# Designing a minibinder against a Dyadobacter lipocalin-like domain

The site on this lipocalin-like domain-containing protein from Dyadobacter poses a problem of mixed chemistry. Its strands and loops put carboxylates, lysines and hydrophobic side chains close together, and a binder must accommodate them all while repaying the cost of stripping water from charged groups. Every structure and every change in binding described here comes from computation, not experiment.

Target sequence: MSKNIKSFLVLLLWVQCLNGVCQTTDSSANYPLQGKWDVLSKVEVQKADGKLIDQDEELYKANEKFFDFSEIGSVTISQGFGKHTEKLPVLLKGNNLYIGKFKKEKIPYLIRYQGDVIKLAKTESRTKKGKTILKTEQVVLQKSKL

Starting binder, 66 residues: MSEDDRERVRRRLRRLIRRSRRSPSERVAAAMREVGVTYEDANRAVDSLSDENMSILFKAFIREDI

Folding the sequences together gives this model.
């Protein structure tokens, strides 16, 4: 029992939130993104000096997770089949989508439009002990019809 | 809390443990040493979470993961 409680506390520590939200709110035209978009999948790949070291794919069920861009300059992200939502500032510059919940501005998502589907892609790199770690993230969303 | 929500939490916890094992932060490693918890203990805990603890972790994940 005490070991299970200690394990739970460690799990909770791992989920610890990074601090501070940086607000950047100037998006005068979000018409391509306007509306509700269902998240179909999220894929993350990590490579160290070109070698695959981690890969994760999450597939979402209908209505499980969605992005709502109905309000200009923000996105409401819903998870848990609508039970939990969070509103984040958004700036769209060309095909670069900035979603602000980070301590400082990071790399934007590059948007690709494919009919009623959009793909958001982001690649970040870090150097650790002379090794370059690349993290690639792709989120696939589909425009909600009803 | 639906079973789908529970499976999502378990999946994300296992991902966190896997990534932490590969590249431990010093803060987490020190905490694990202090309390005497191994990565194997953490993985076993994922499978035996109470409904109350599962709900706490679910809410914490919603805040952190878009």
């Amino acid at each position: 029992m005490s070991k299970n409680i200690k394990s739970f506390l460690v799990l909770l520590l791992w989920v610890q939130c990074l601090n501070g939200v940086c607000q950047t709110t100037d998006s005068s035209a979000n018409y391509p993104l306007q509306g509700k978009w269902d998240v179909l999948s999220k894929v993350e790949v990590q490579k160290a000096d070109g070698k695959l070291i981690d890969q994760d794919e999450e597939l979402y069920k209908a209505n499980e997770k969605f992005f709502d861009f109905s309000e200009i300059g923000s996105v409401t992200i819903s998870q848990g089949f609508g039970k939990h939502t969070e509103k984040l500032p958004v700036l769209l510059k060309g095909n670069n989508l900035y979603i602000g919940k980070f301590k400082k501005e990071k790399i934007p998502y590059l948007i690709r439009y494919q009919g009623d589907v959009i793909k958001l892609a982001k690649t970040e790199s870090r150097t650790k002990k002379g090794k370059t770690i690349l993290k690639t993230e792709q989120v696939v969303l589909q425009k909600s019809k009803l | 809390m639906s079973e789908d929500d529970r499976e999502r939490v378990r999946r994300r916890l296992r991902r966190l443990i896997r990534r932490s094992r590969r590249s431990p932060s010093e803060r987490v490693a020190a905490a694990m040493r202090e309390v005497g918890v191994t990565y194997e203990d953490a993985n076993r805990a994922v499978d035996s979470l109470s409904d109350e603890n599962m709900s706490i972790l679910f809410k914490a994940f919603i805040r952190e993961d878009i």

Each variant is compared with the parent sequence, the best design up to that point. Edited positions belong to the binder, and the partners they touch belong to the target.

## Helices 4 and 2

The first edit is F to W at position 58, in helix 4, where the phenylalanine rests against target H84. This is expected to enhance affinity, and the variant becomes the parent sequence. The tryptophan lies against target G80 in a shifted pose, and binder D65 gains a salt bridge to target K65. The larger ring may fit better beside a glycine, which leaves the backbone exposed.

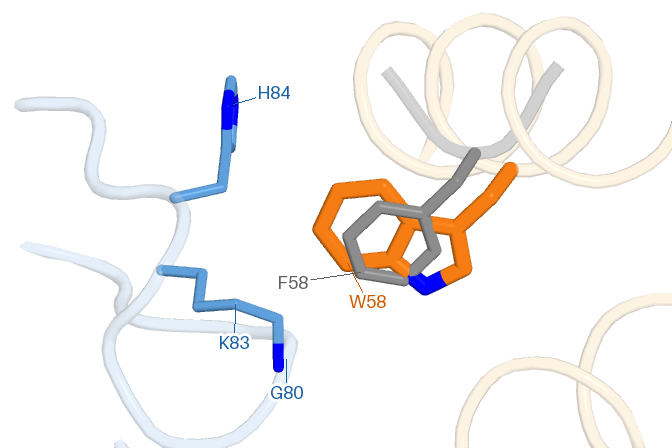
F to W at position 58 near target G80, K83 and H84, with the old side chain gray, the new one orange and target residues blue. The close-ups each come from a single predicted structure, whose polar contacts are dashed; the description keeps to bonds found in a majority of the models.

In helix 2, A to T at position 29 changes a residue with no lasting target contact. The variant comes out behind in the prediction. Threonine finds no partner either, so the contacts do not explain the result or the accompanying shift in pose.

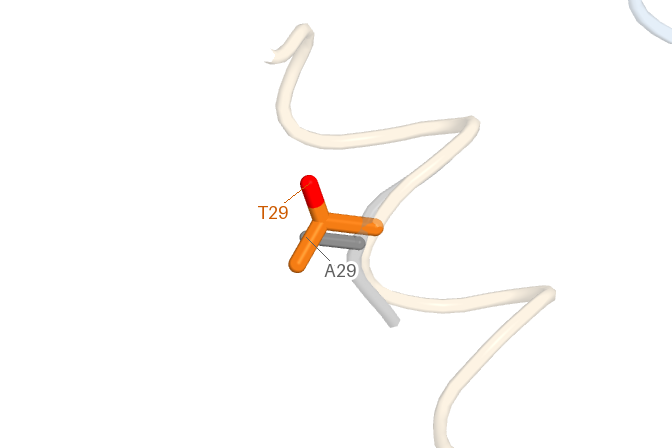
A to T at position 29, overlaid in the new pose, with no target residue near enough to draw.

## Helix 1 and the acidic strand

Next is R to H at position 12. The arginine forms a salt bridge with target E58 and a hydrogen bond with Y60, though it also lies near positively charged K65. The edit is expected to reduce affinity sharply, and the binder can no longer be placed reliably. Histidine, shorter and mostly neutral, probably cannot replace the ion pair.

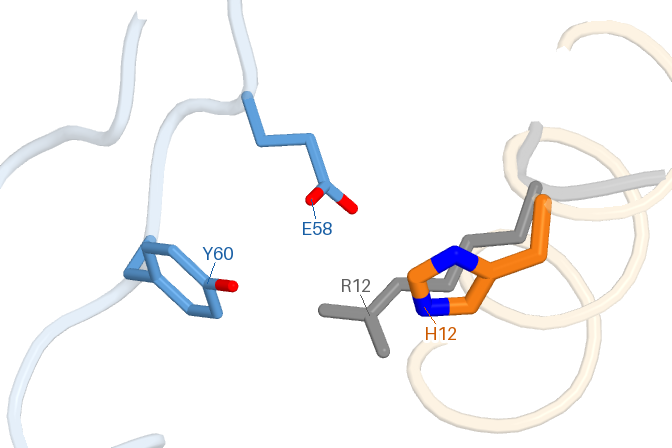
R to H at position 12, overlaid on the parent's pose beside target E58 and Y60.

R to Y at position 11 replaces an arginine that pairs with target D56, hydrogen-bonds to the E57 backbone and lies against E58. This variant falls far behind in the prediction, with no dependable pose. The likely cost is the loss of a positive charge facing three acidic residues.

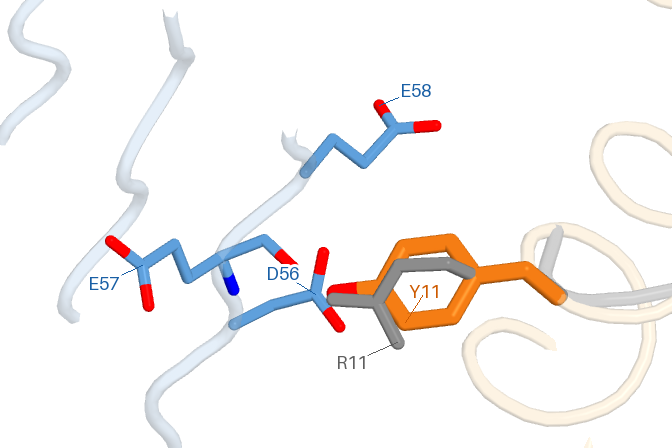
R to Y at position 11, overlaid on the parent's pose beside target D56, E57 and E58.

Three edits then come together: R to Q at position 11, R to E at position 18 and I to F at position 66. Binder R11 has the contacts just described, R18 bridges target D54 and D56, and I66 touches I77, I99 and Y109, with a backbone hydrogen bond to K65. Predicted affinity drops steeply, and the docking is uncertain. No single edit can be blamed, though removing two cations and adding an anion beside an acidic strand is a plausible cause.

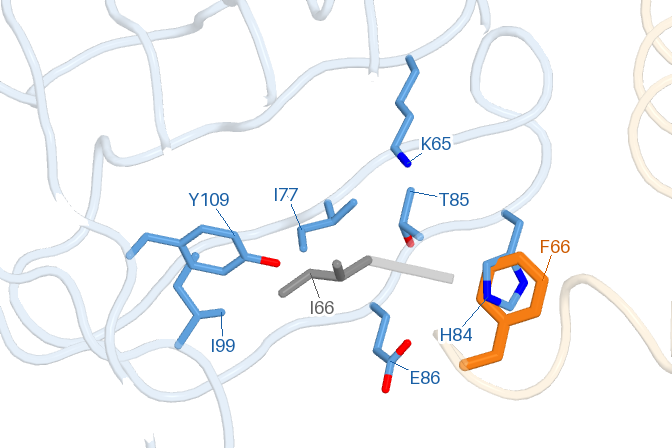
I to F at position 66, overlaid on the parent's pose among target K65, I77, I99, Y109 and their neighbors.

R to N at position 18 alters only the arginine that bridges target D54 and D56. A large reduction in affinity is expected, and again no trustworthy pose emerges. Asparagine can donate hydrogen bonds, but this pose seems to need arginine's charge and reach.

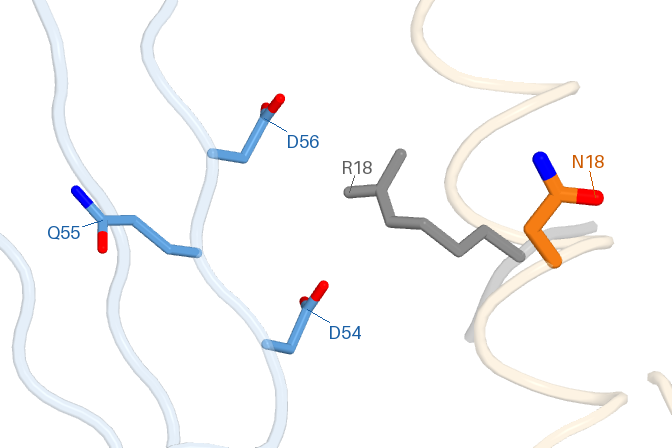
R to N at position 18 beside target D54, Q55 and D56.

## Along helix 1 and out to the C-terminus

V to D at position 9 puts a carboxylate in place of a valine with no persistent target contact. The variant comes out far ahead in the prediction and becomes the parent sequence. The aspartate hydrogen-bonds to target H84, and the binder adopts a different pose. That bond may anchor the new arrangement, although the gain could come from across the rearranged interface.

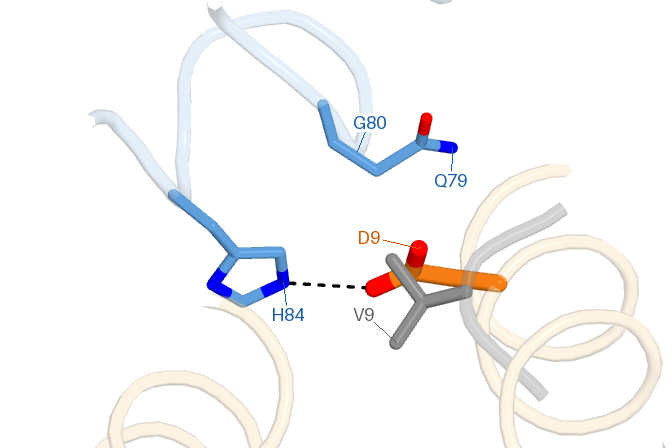
V to D at position 9, overlaid in the new pose near target Q79, G80 and H84.

In this pose, binder D5 pairs with target K61 and lies against F81. Changing D to G at position 5 is expected to reduce affinity greatly. Glycine only grazes F81 and cannot form the salt bridge, and its flexibility may also loosen the helix.

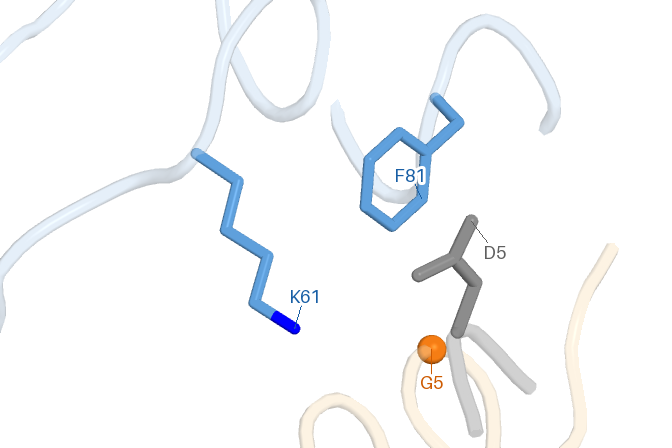
D to G at position 5 beside target K61 and F81.

With R to K at position 19, the residue replaced forms salt bridges to target E44 and D54 and touches D56. The variant comes out about level in the prediction, and the parent sequence stays. Lysine keeps E44 and pairs with D56 instead of D54, suggesting that this cluster accepts either cation.

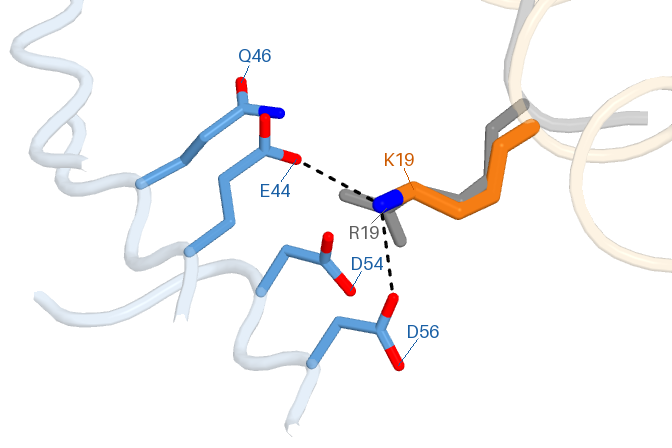
R to K at position 19 among target E44, Q46, D54 and D56.

The next variant combines R to Y at position 6, R to F at position 27 and I to M at position 66. Binder R6 sits near the like charge of target K83, R27 has no regular partner, and I66 now just brushes K42 and K65. The combination lands far behind in the prediction, without a credible pose. Those sparse contacts explain little, and the edits cannot be separated.

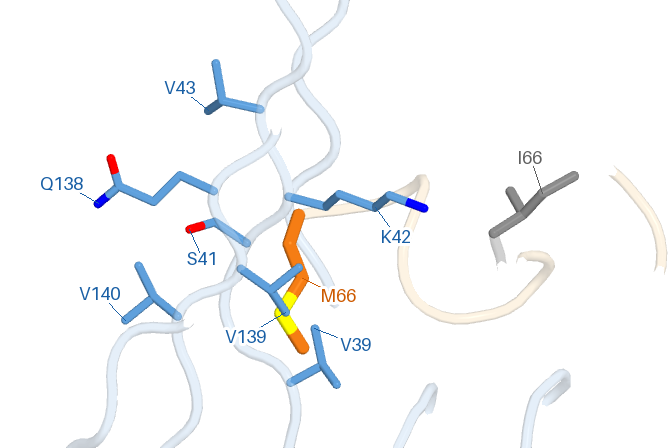
I to M at position 66, overlaid on the parent's pose near target K42 and neighbors including V39, V43 and V139.

Another combination is R to K at position 15, D to N at position 65 and I to Y at position 66. Binder R15 bridges target D56 and E58, D65 glances off Y109, and I66 lightly touches K42 and K65. Together the edits are expected to enhance affinity, and all three enter the parent sequence. Binder K15 keeps both salt bridges, while N65 has no stable partner. Y66 nestles among target F67, I77, L88, I99 and Y109, with a backbone hydrogen bond to K106. Covering this hydrophobic patch is a plausible source of the gain, but no variant isolates it.

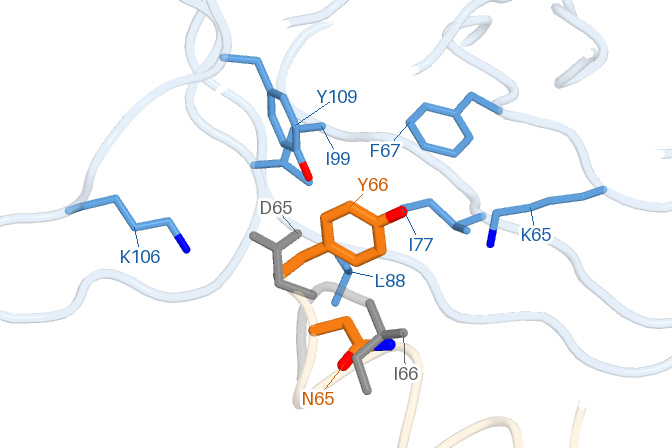
I to Y at position 66 and D to N at position 65, overlaid in the new pose near target F67, I77, L88, I99 and Y109.

## Around target H84 and E86

K to D at position 59 reverses the charge of a helix 4 residue lying against target E86. The prediction puts this variant far behind and leaves its placement unresolved. Repulsion between the two carboxylates is the likely reason.

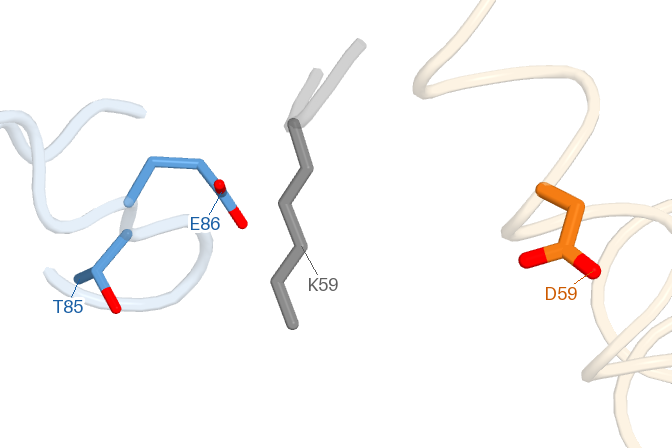
K to D at position 59, overlaid on the parent's pose beside target T85 and E86.

D to S at position 9 swaps the hydrogen-bond partner of target H84 for a smaller, neutral side chain. Affinity is expected to fall substantially. Serine makes no lasting contact, and the shifted pose loses the salt bridge from binder D5 to target K61, despite some new contacts elsewhere. Since neither valine nor serine engages H84, the carboxylate itself appears to matter.

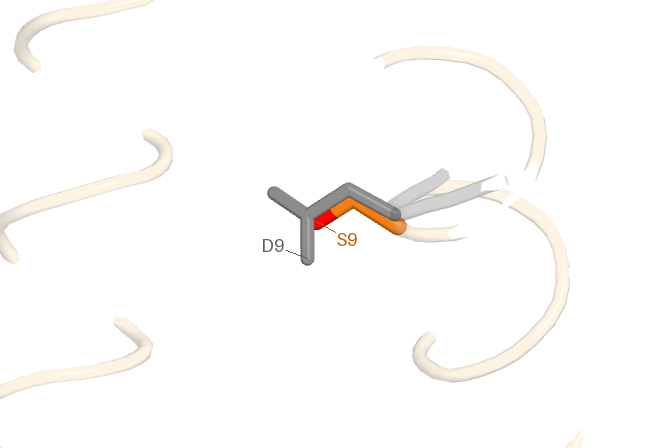
D to S at position 9, overlaid in the new pose, with no target residue in drawing range.

## Across helices 1, 3 and 4

R to K at position 19 returns, with S to G at position 48 and F to L at position 61. Binder R19 pairs with target E44 and D54, whereas S48 and F61 have no consistent contacts. This set comes out well behind in the prediction, by a large margin. Binder K19 again pairs with E44 and D56, L61 touches target V15, and G48 touches nothing steadily. The pose shifts, and binder R63 stops packing against target L88. Because the lysine was tolerated alone in an earlier parent, suspicion falls on the other edits, perhaps the glycine weakening helix 3.

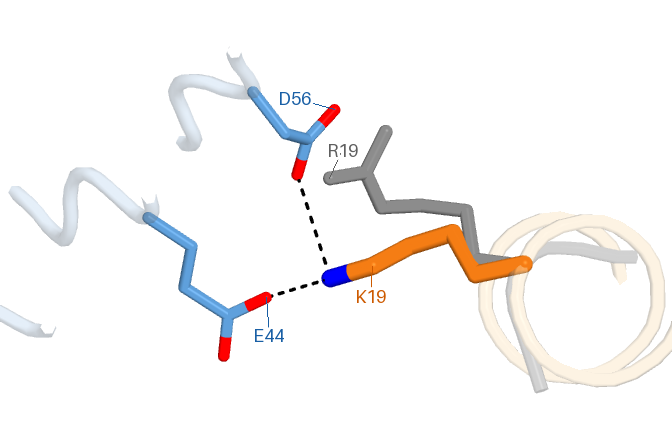
R to K at position 19, overlaid in the new pose beside target E44 and D56.

Another variant joins R to H at position 12, R to K at position 19 and R to H at position 63. Binder R12 now forms salt bridges with target E58 and E64, R19 with E44 and D54, and R63 with E86. The expected reduction in affinity is large. Lysine still finds two acids, but both histidines make hydrogen bonds where arginines made salt bridges, and the shifted pose separates binder D5 from target K61. Lost charge is a likely cause, consistent with the earlier histidine at 12, though each edit's share is unknown.

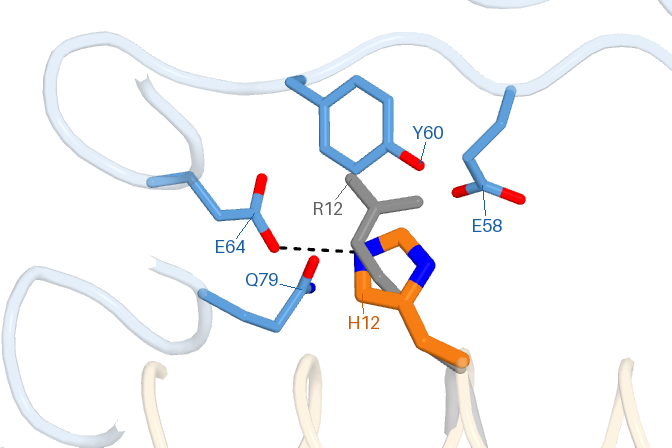
R to H at position 12, overlaid in the new pose near target E58, Y60, E64 and Q79.

## The start of helix 1

E to P at position 3 alters a glutamate that has no regular target partner. The variant trails far behind in the prediction. Proline has no partner either, but the pose moves: binder D5 loses target K61, and binder R8 and R12 no longer pack against E64. Proline may reshape the first turn that positions these side chains.

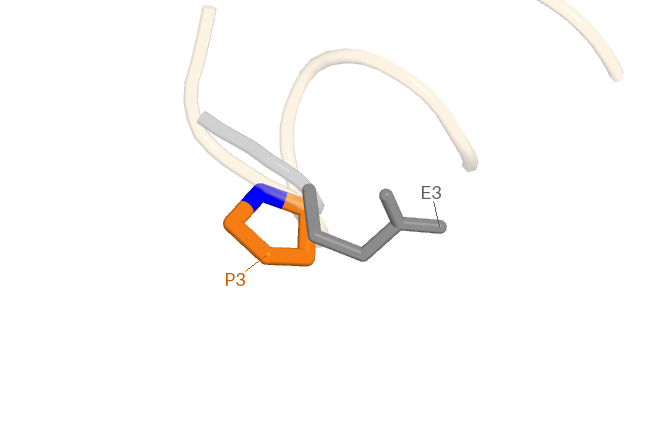
E to P at position 3, overlaid in the new pose, with no target residue close enough to show.

D to E at position 4 lengthens a side chain that, in this parent, makes no sustained target contact. The edit is expected to reduce affinity. Glutamate gains no partner, and the shifted pose loses the bonds from binder D5 to target K61 and from binder R8 to the L59 backbone. The contacts do not show why one extra methylene moves the binder.

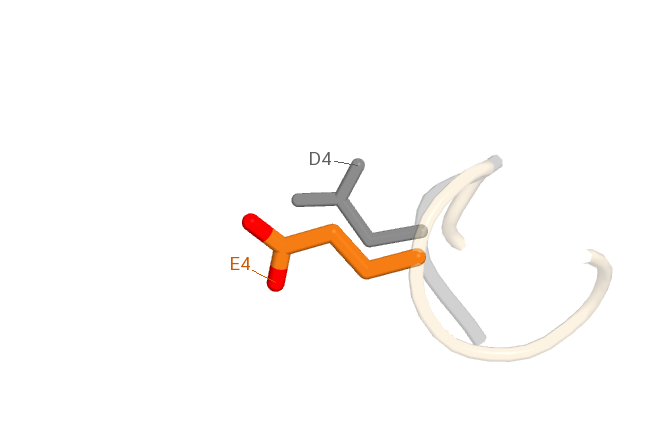
D to E at position 4, overlaid in the new pose, with no target residue nearby to draw.

## What the target asks of a binder

The best design carries D9, K15, W58, N65 and Y66. It comes out far ahead of the start in the prediction, with a confidently modelled interface.

Final sequence: MSEDDRERDRRRLRKLIRRSRRSPSERVAAAMREVGVTYEDANRAVDSLSDENMSILWKAFIRENY

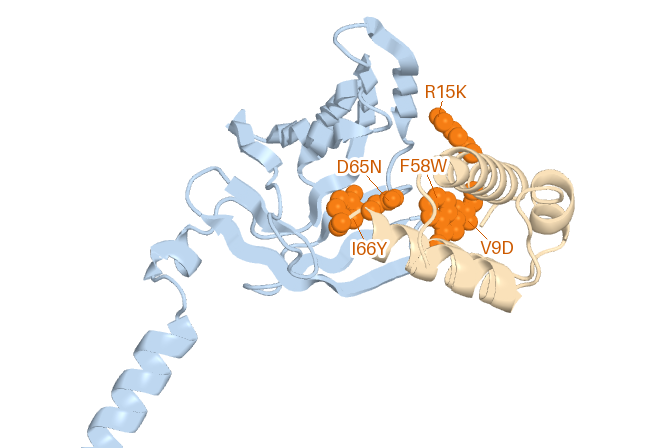
The final complex, with the target pale blue, the binder pale orange and side chains that differ from the start as orange spheres.

The predictions favor long cations along helix 1. Binder R8, R12, K15, R19 and R22 meet the target's acidic E64, E58, D56, E44 and D54, and either arginine or lysine appears acceptable at 15 and 19. Binder R11 and R18 seem important in the earlier pose but have no steady contacts in the final one. Aspartates are favored at binder positions 5 and 9, facing target K61 and H84.

On the binder's other contact helix, the predictions favor W58, which ends up against target Q79 and H84, and the cations K59 and R63 beside E86. Binder I62 touches target I77, and Y66 covers the surrounding hydrophobic patch, although its benefit is seen only in combination.

The predictions argue against removing positive charge opposite the target's acids, placing a carboxylate beside target E86, or giving up either aspartate. They also discourage disturbing the start of helix 1, where even residues without target contacts appear to influence the pose.